How does a small protein cover a surface where greasy side chains lie beside charged loops and an exposed strand edge? Each calls for different chemistry, and all occur at our site on a peptidoglycan recognition protein family domain-containing protein from Pseudomonas.

The target sequence: MVMDWDYTMIALHHAGRSHSCAPGAEKMQEVQKSHLSQKYDDIGYHYGIDCTGQIFEGRDIRLQGSSVLKFNTGLIGIVLLDNLTTPDEGGDWVAKGRVALDSIGYSTTSVIPAAQIVALMHLIKSLKSVFVIKHFGGHREYPGQASEGKICPGNIGMELVRNLRTKTQLLPPPAPQE

The starting 63-residue minibinder: MKFEEIKLDEEIYEELMKEIKKSKSPDKEKNEKALKLLYEIYKNAKKDGIPVYIFLRFLRLFR

The predicted pose of the binder on its target:
């Protein structure tokens, strides 16, 4: 089996039912329990970052993750331990509410704690220093994911992904195979 | 899942790396790279005071 030491891709995920800033260790435990109940061997993400910017190990980096169905080879999974969907991800009326918030100075990325963004940037920097990382994308951007109905990491998470992709000079996920 | 805050200054990193290099494990090179990554994460996070927590199974790097 090709071991995934040739990591070239990072997928950003979100996890959580609310925006409350709960302890990251407890949230990581909840995610692990959920994944074990789905018959995973361990939490499927390699790292988690909580709302205060603390970084947590998930699945051992020496092992392939289980974060993007049928596309886990060479991919590092990172989860932000927040609900990064808006109430919004099911109707236009919620999108109008978000536009109103933006017009008074609440941008989509301003909903994500600055400390969490800083921690994510440091984590990406560290990964790039050890692996030849070429791609950074949200879960739903990876091949086959949107067509299967995946919305992870939510609209808020996707705005962060697009912003950070520019800042890290990383490519979007690879195109579907030709 | 129980977490421990990492304290991986250069001296500790070098001692751990020496133990891995003395290992006869078939995973020696993978373990070296995993430790190097952990050290890089710690160094970069420390610059901004960001705590890094590892799962208690961190010790598996030496086995």
């Amino acid at each position: 089996m090709v071991m995934d030491w040739d990591y070239t891709m990072i997928a950003l995920h979100h996890a959580g039912r609310s925006h409350s800033c709960a302890p990251g260790a407890e949230k990581m435990q909840e995610v692990q329990k959920s994944h074990l109940s789905q018959k995973y061997d361990d939490i499927g993400y390699h790292y988690g970052i909580d709302c205060t910017g603390q970084i947590f190990e998930g699945r051992d980096i020496r092992l392939q993750g289980s974060s993007v169905l049928k596309f886990n080879t060479g991919l590092i999974g990172i989860v932000l331990l927040d609900n990064l969907t808006t109430p919004d991800e099911g109707g236009d009326w919620v999108a109008k509410g978000r536009v109103a918030l933006d017009s008074i100075g609440y941008s989509t990325t301003s909903v994500i704690p600055a400390a969490q963004i800083v921690a994510l940037m440091h984590l990406i920097k560290s990964l790039k220093s050890v692996f030849v990382i070429k791609h950074f994308g949200g879960h739903r951007e990876y091949p086959g994911q949107a067509s299967e109905g995946k919305i992870c990491p939510g609209n808020i998470g996707m705005e962060l992904v697009r912003n950070l992709r520019t800042k890290t000079q990383l490519l979007p996920p690879p195109a579907p195979q030709e | 899942m129980k977490f421990e805050e990492i304290k991986l200054d250069e001296e500790i990193y070098e001692e751990l790396m020496k133990e891995i290099k003395k290992s006869k494990s078939p995973d020696k090179e993978k373990n070296e790279k995993a430790l190097k990554l952990l050290y890089e994460i710690y160094k970069n996070a420390k610059k901004d005071g960001i705590p890094v927590y590892i799962f208690l199974r961190f010790l598996r790097l030496f086995r």

The binder lays its second helix against a target helix and pairs its second strand with that strand edge. Every complex here is a model, and every binding outcome is a prediction rather than a measurement.

## Design 1: E29K/F55A

We begin with E29K/F55A. The binder's E29, in the second helix, has no steady target contact, while F55, in the second strand, hydrogen-bonds through its backbone to target E57. The design is superior by the score and becomes the running best, so both substitutions carry forward.

A55 keeps the backbone bond, which needs no ring, and K29 stays free of the target. Binder M1 gains a backbone bond to target Q32, and binder N44 stops packing against target H122. These changes offer no clear explanation for the gain.

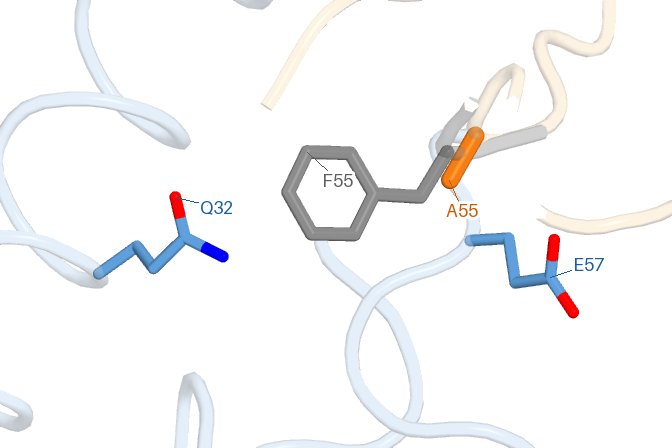
F55A near target Q32 and E57, with the old side chain gray, the new one orange and target residues blue. Dashes in these pictures mark polar contacts in a single prediction; the text follows the consensus of the predictions, so the two can differ.

## Design 2: K30H/N31H

K30H/N31H changes two helix neighbors. K30 rests against target W5 and R62 and bonds to the R62 backbone; N31 also hydrogen-bonds to that arginine. By the score, this is far inferior to the running best, and no reliable pose emerges. Histidine may lack the reach or geometry for those contacts, though either substitution could be responsible.

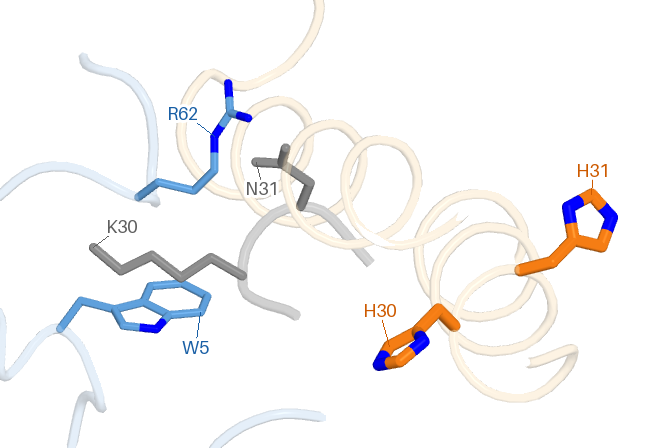
K30H/N31H overlaid on the earlier pose, beside target W5 and R62.

## Design 3: P51E/R57L

Next, P51E/R57L alters the loops flanking the binder's second strand. P51 touches target Q54 and pairs backbones with target I55. R57 forms a salt bridge with target D42 and bonds to the backbone of target G58. The result is inferior by the score.

E51 retains the backbone pairing but loses the packing, and L57 has no lasting contact. Leucine cannot replace arginine's polar bonds, which plausibly contributes.

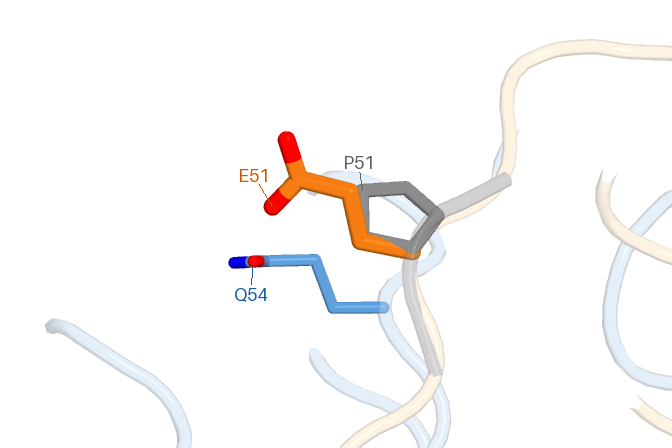
P51E beside target Q54.

## Design 4: K30Y/F58W

K30Y/F58W replaces the lysine lying against target W5 and R62, along with a loop phenylalanine that grazes target E57. The score is essentially unchanged, and neither substitution is kept.

Y30 packs against target M3, W5 and R62, and W58 hydrogen-bonds to target E57. These additions may just offset the lost bond to the R62 backbone.

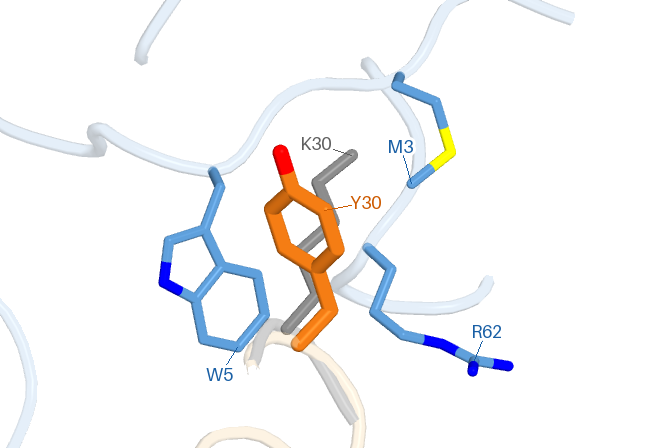
K30Y with target M3, W5 and R62.

## Design 5: A34P/F58V

In A34P/F58V, we change a helix alanine that sits against target R62, together with F58 and its glancing contact with target E57. This proves far inferior by the score, and the binder cannot be placed with confidence. Proline lacks the amide hydrogen a helix relies on, making A34P the likelier cause, although it is not tested alone.

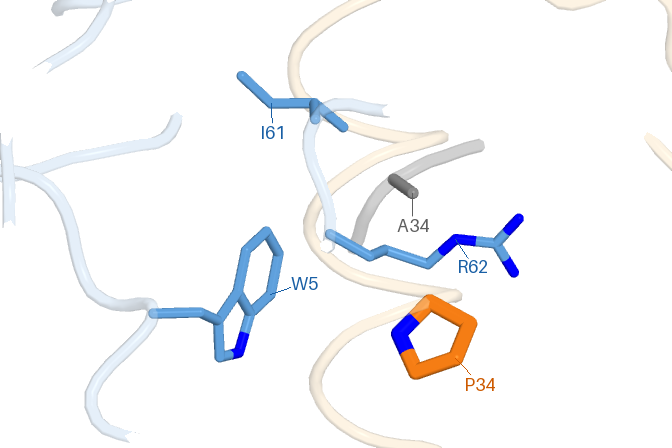
A34P superimposed on the earlier pose, near target W5, I61 and R62.

## Design 6: I41N/D48T

Farther along the helix comes I41N/D48T. I41 nestles among target Y47, L123 and S126, and D48 hydrogen-bonds to target H122. The design is markedly inferior by the score, with no dependable pose. Burying a polar amide in a largely nonpolar patch is probably costly, and threonine may also miss the histidine bond.

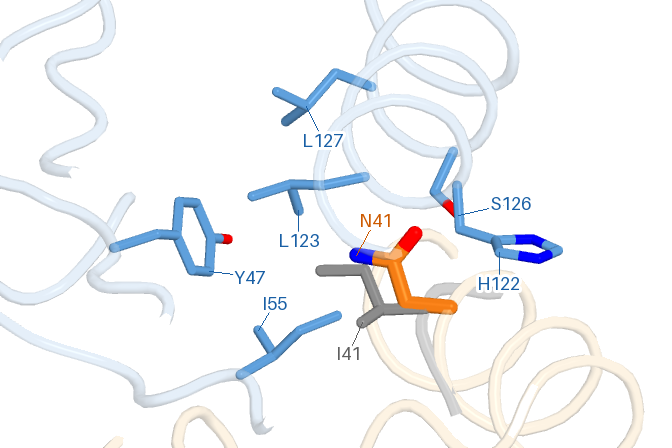
I41N on the earlier pose, with target residues including Y47, L123 and S126.

## Design 7: L61I/F62Y

L61I/F62Y takes us to the binder's tail, where L61 leans on target R62 and F62 has no stable partner. By the score, the pair is far inferior. Both changes are chemically conservative, and without a trustworthy pose the contacts cannot explain so large a drop.

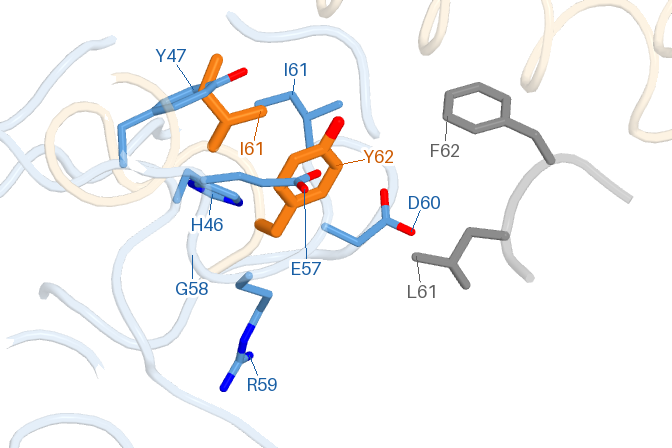
L61I/F62Y laid onto the earlier pose, near target H46, Y47 and E57 through I61.

## Design 8: N31S/A45L

N31S/A45L shortens the helix residue bonded to target R62 and enlarges one that only brushes target I55. The outcome is far inferior by the score.

S31 hardly reaches the arginine. L45 meets target H122, but binder E40 and N44 lose their backbone bonds to the target helix, and binder I50 leaves target I55. The missing arginine bond, crowding by leucine, or both could be responsible.

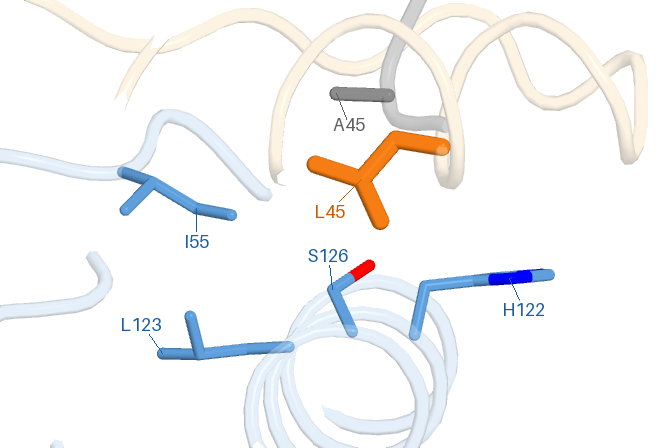
A45L among target I55, H122, L123 and S126.

## Design 9: N31Y/R57L

With N31Y/R57L, we replace the binder's hydrogen-bond partner for target R62 and its link to target D42 and G58. This design is greatly inferior by the score.

Y31 packs against the arginine without bonding, binder K30 loses its packing there, and L57 again finds no steady partner. The drop exceeds that of design 3, which shares R57L, suggesting that tyrosine fits poorly at position 31.

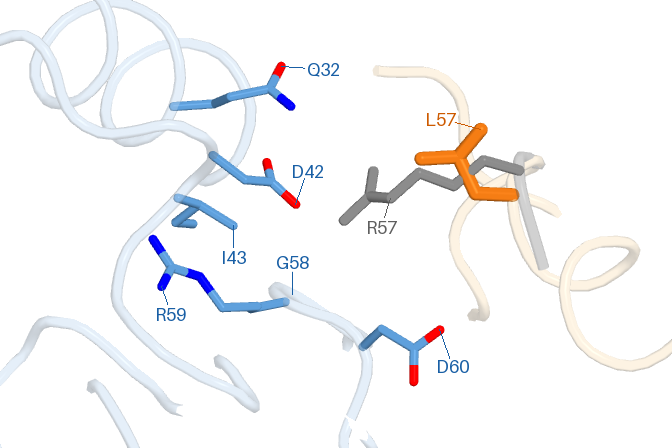
R57L with target residues including D42 and G58.

## Design 10: F3K/I50V

F3K/I50V changes two nonpolar contacts. F3, in the first strand, covers target A25, M28 and F56; I50, in a loop, touches target I55, V118, A119 and H122. By the score, the variant is far inferior.

K3 hydrogen-bonds to target Q54 instead, V50 reaches only target A119, and binder M1 lets go of target Q32. Lost hydrophobic packing is the likely cost, though we cannot divide it between the substitutions.

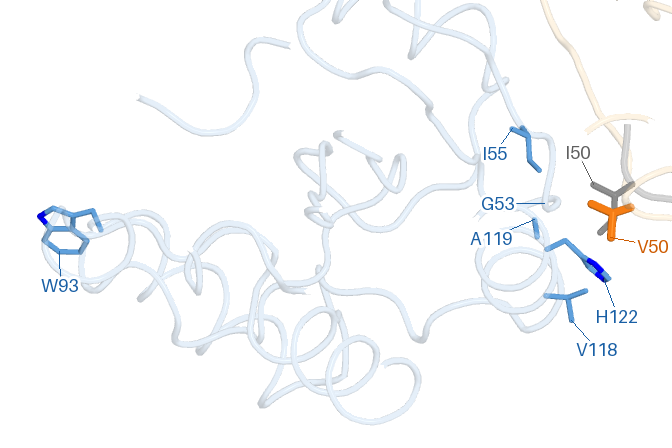
I50V with target residues including I55, V118, A119 and H122.

## Design 11: N31E/R57N

N31E/R57N returns to the asparagine bonded to target R62 and the arginine bonded to target D42 and G58. It comes out about level by the score, so the running best stands.

E31 forms a salt bridge with target R62, while N57 scarcely reaches target D42. Binder R60 gains salt bridges to target E57 and D60. The new charge pairs may compensate for the lost one.

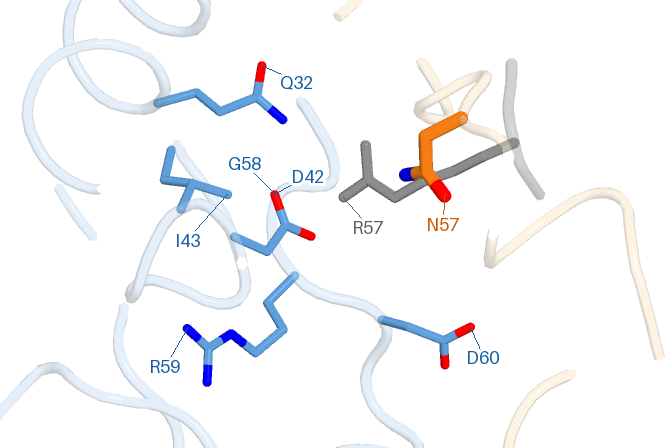
R57N near target D42, G58 and D60.

## Design 12: I41L/A55P

Now consider I41L/A55P. In the helix, I41 contacts target Y47, L123 and S126; in the strand, A55 makes a backbone bond to target E57. The design is comparable by the score and is not adopted.

L41 keeps two partners but loses target L123, and P55 trades the bond for packing on the same glutamate. Elsewhere, new packing, including binder K36 against target V130, may balance the loss of backbone bonds to the target helix.

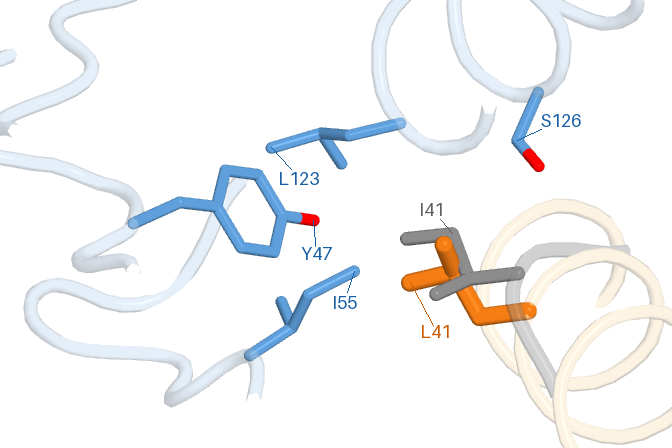
I41L among target Y47, I55, L123 and S126.

## Design 13: E40P/L61Y

E40P/L61Y alters a helix residue whose backbone bonds to target S126, plus the tail leucine against target R62. It is far inferior by the score and yields no convincing pose. Proline could distort the helix, but the other design that changes L61 also falls sharply, so the cause remains open.

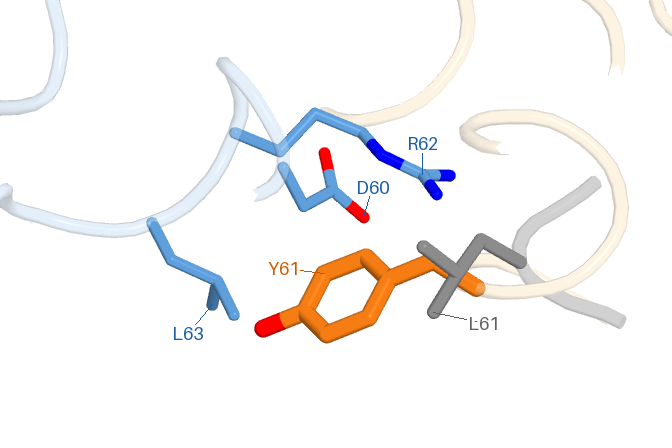
L61Y overlaid on the earlier pose, beside target D60, R62 and L63.

## Design 14: E40R/I41V

E40R/I41V changes adjacent helix residues: E40 bonds to target S126, and I41 fits against target Y47, L123 and S126. The score places it as far inferior, and its pose is uncertain. Valine may underfill the space that isoleucine or leucine occupies, and arginine may be repelled by nearby target K125.

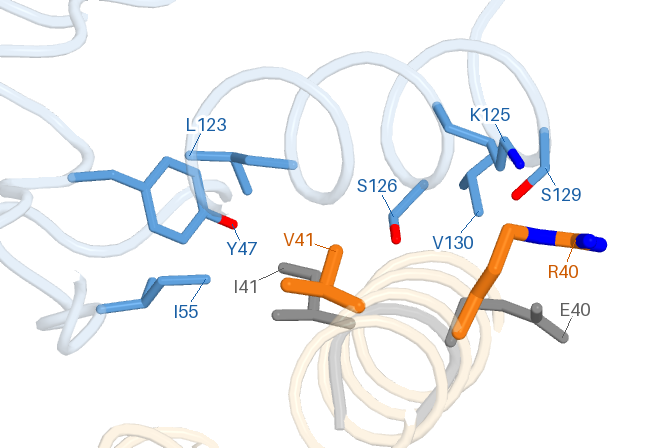
E40R/I41V on the earlier pose, with target residues including Y47, L123, K125 and S126.

## Design 15: K30I/F58P

K30I/F58P replaces the helix lysine contacting target W5 and R62 and the loop phenylalanine skimming target E57. This design is superior by the score and becomes the running best.

I30 packs against target V2 as well as W5 and R62, while P58 has no steady contact. Binder M1 adds packing on target Q29, and binder L61 leaves target R62. A branched nonpolar side chain may suit this patch, though proline could also help by restraining the loop.

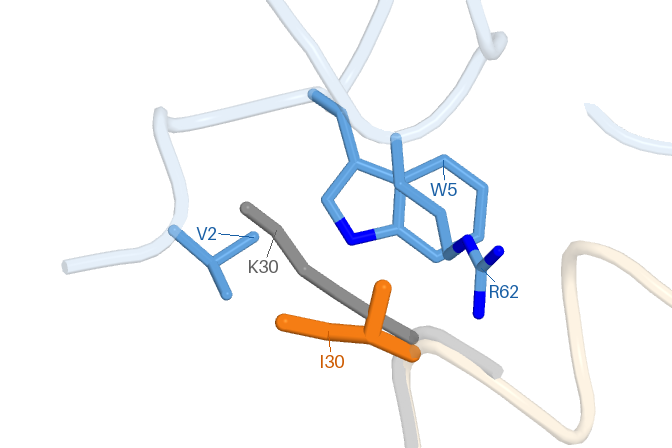
K30I beside target V2, W5 and R62.

## What the target asks of a binder

The overall best is design 15, carrying E29K/K30I/F55A/F58P. It is far superior to the start by the score, and its interface is predicted with confidence.

Its sequence: MKFEEIKLDEEIYEELMKEIKKSKSPDKKINEKALKLLYEIYKNAKKDGIPVYIALRPLRLFR

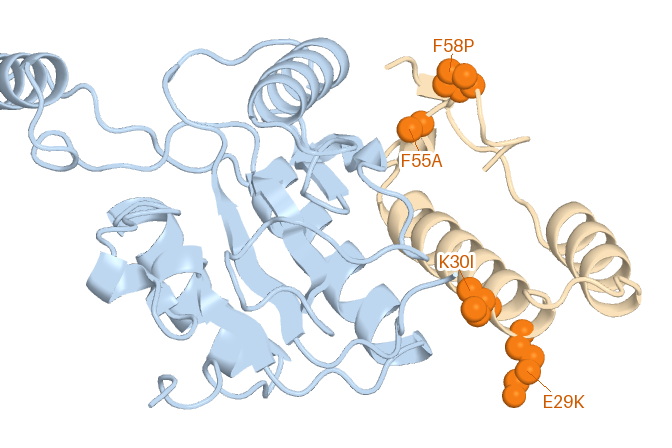
The final complex, with the target pale blue, the binder pale orange and side chains that differ from the start as orange spheres.

The predictions favor substantial nonpolar side chains at three binder positions: F3 against target A25, M28 and F56; I41, or perhaps leucine, against target Y47; and I50 against target I55, V118 and A119. Binder L37, on target I61, L127, V130 and F131, and binder Y53, on the strand edge, also carry the interface, though neither is varied. The strands pair through their backbones, and alanine suffices at binder position 55.

Around target W5 and R62, the favored designs offer nonpolar packing at position 30, asparagine or glutamate at 31, and alanine at 34. Binder R57 supplies a salt bridge to target D42 that seems worth keeping unless other charge pairs replace it.

Because the substitutions come in pairs, the cautions are inferences. The predictions disfavor proline within the contact helix, smaller or polar replacements for the nonpolar anchors, losing the polar bond from position 31, added bulk at 45 and, for unclear reasons, changes to binder L61.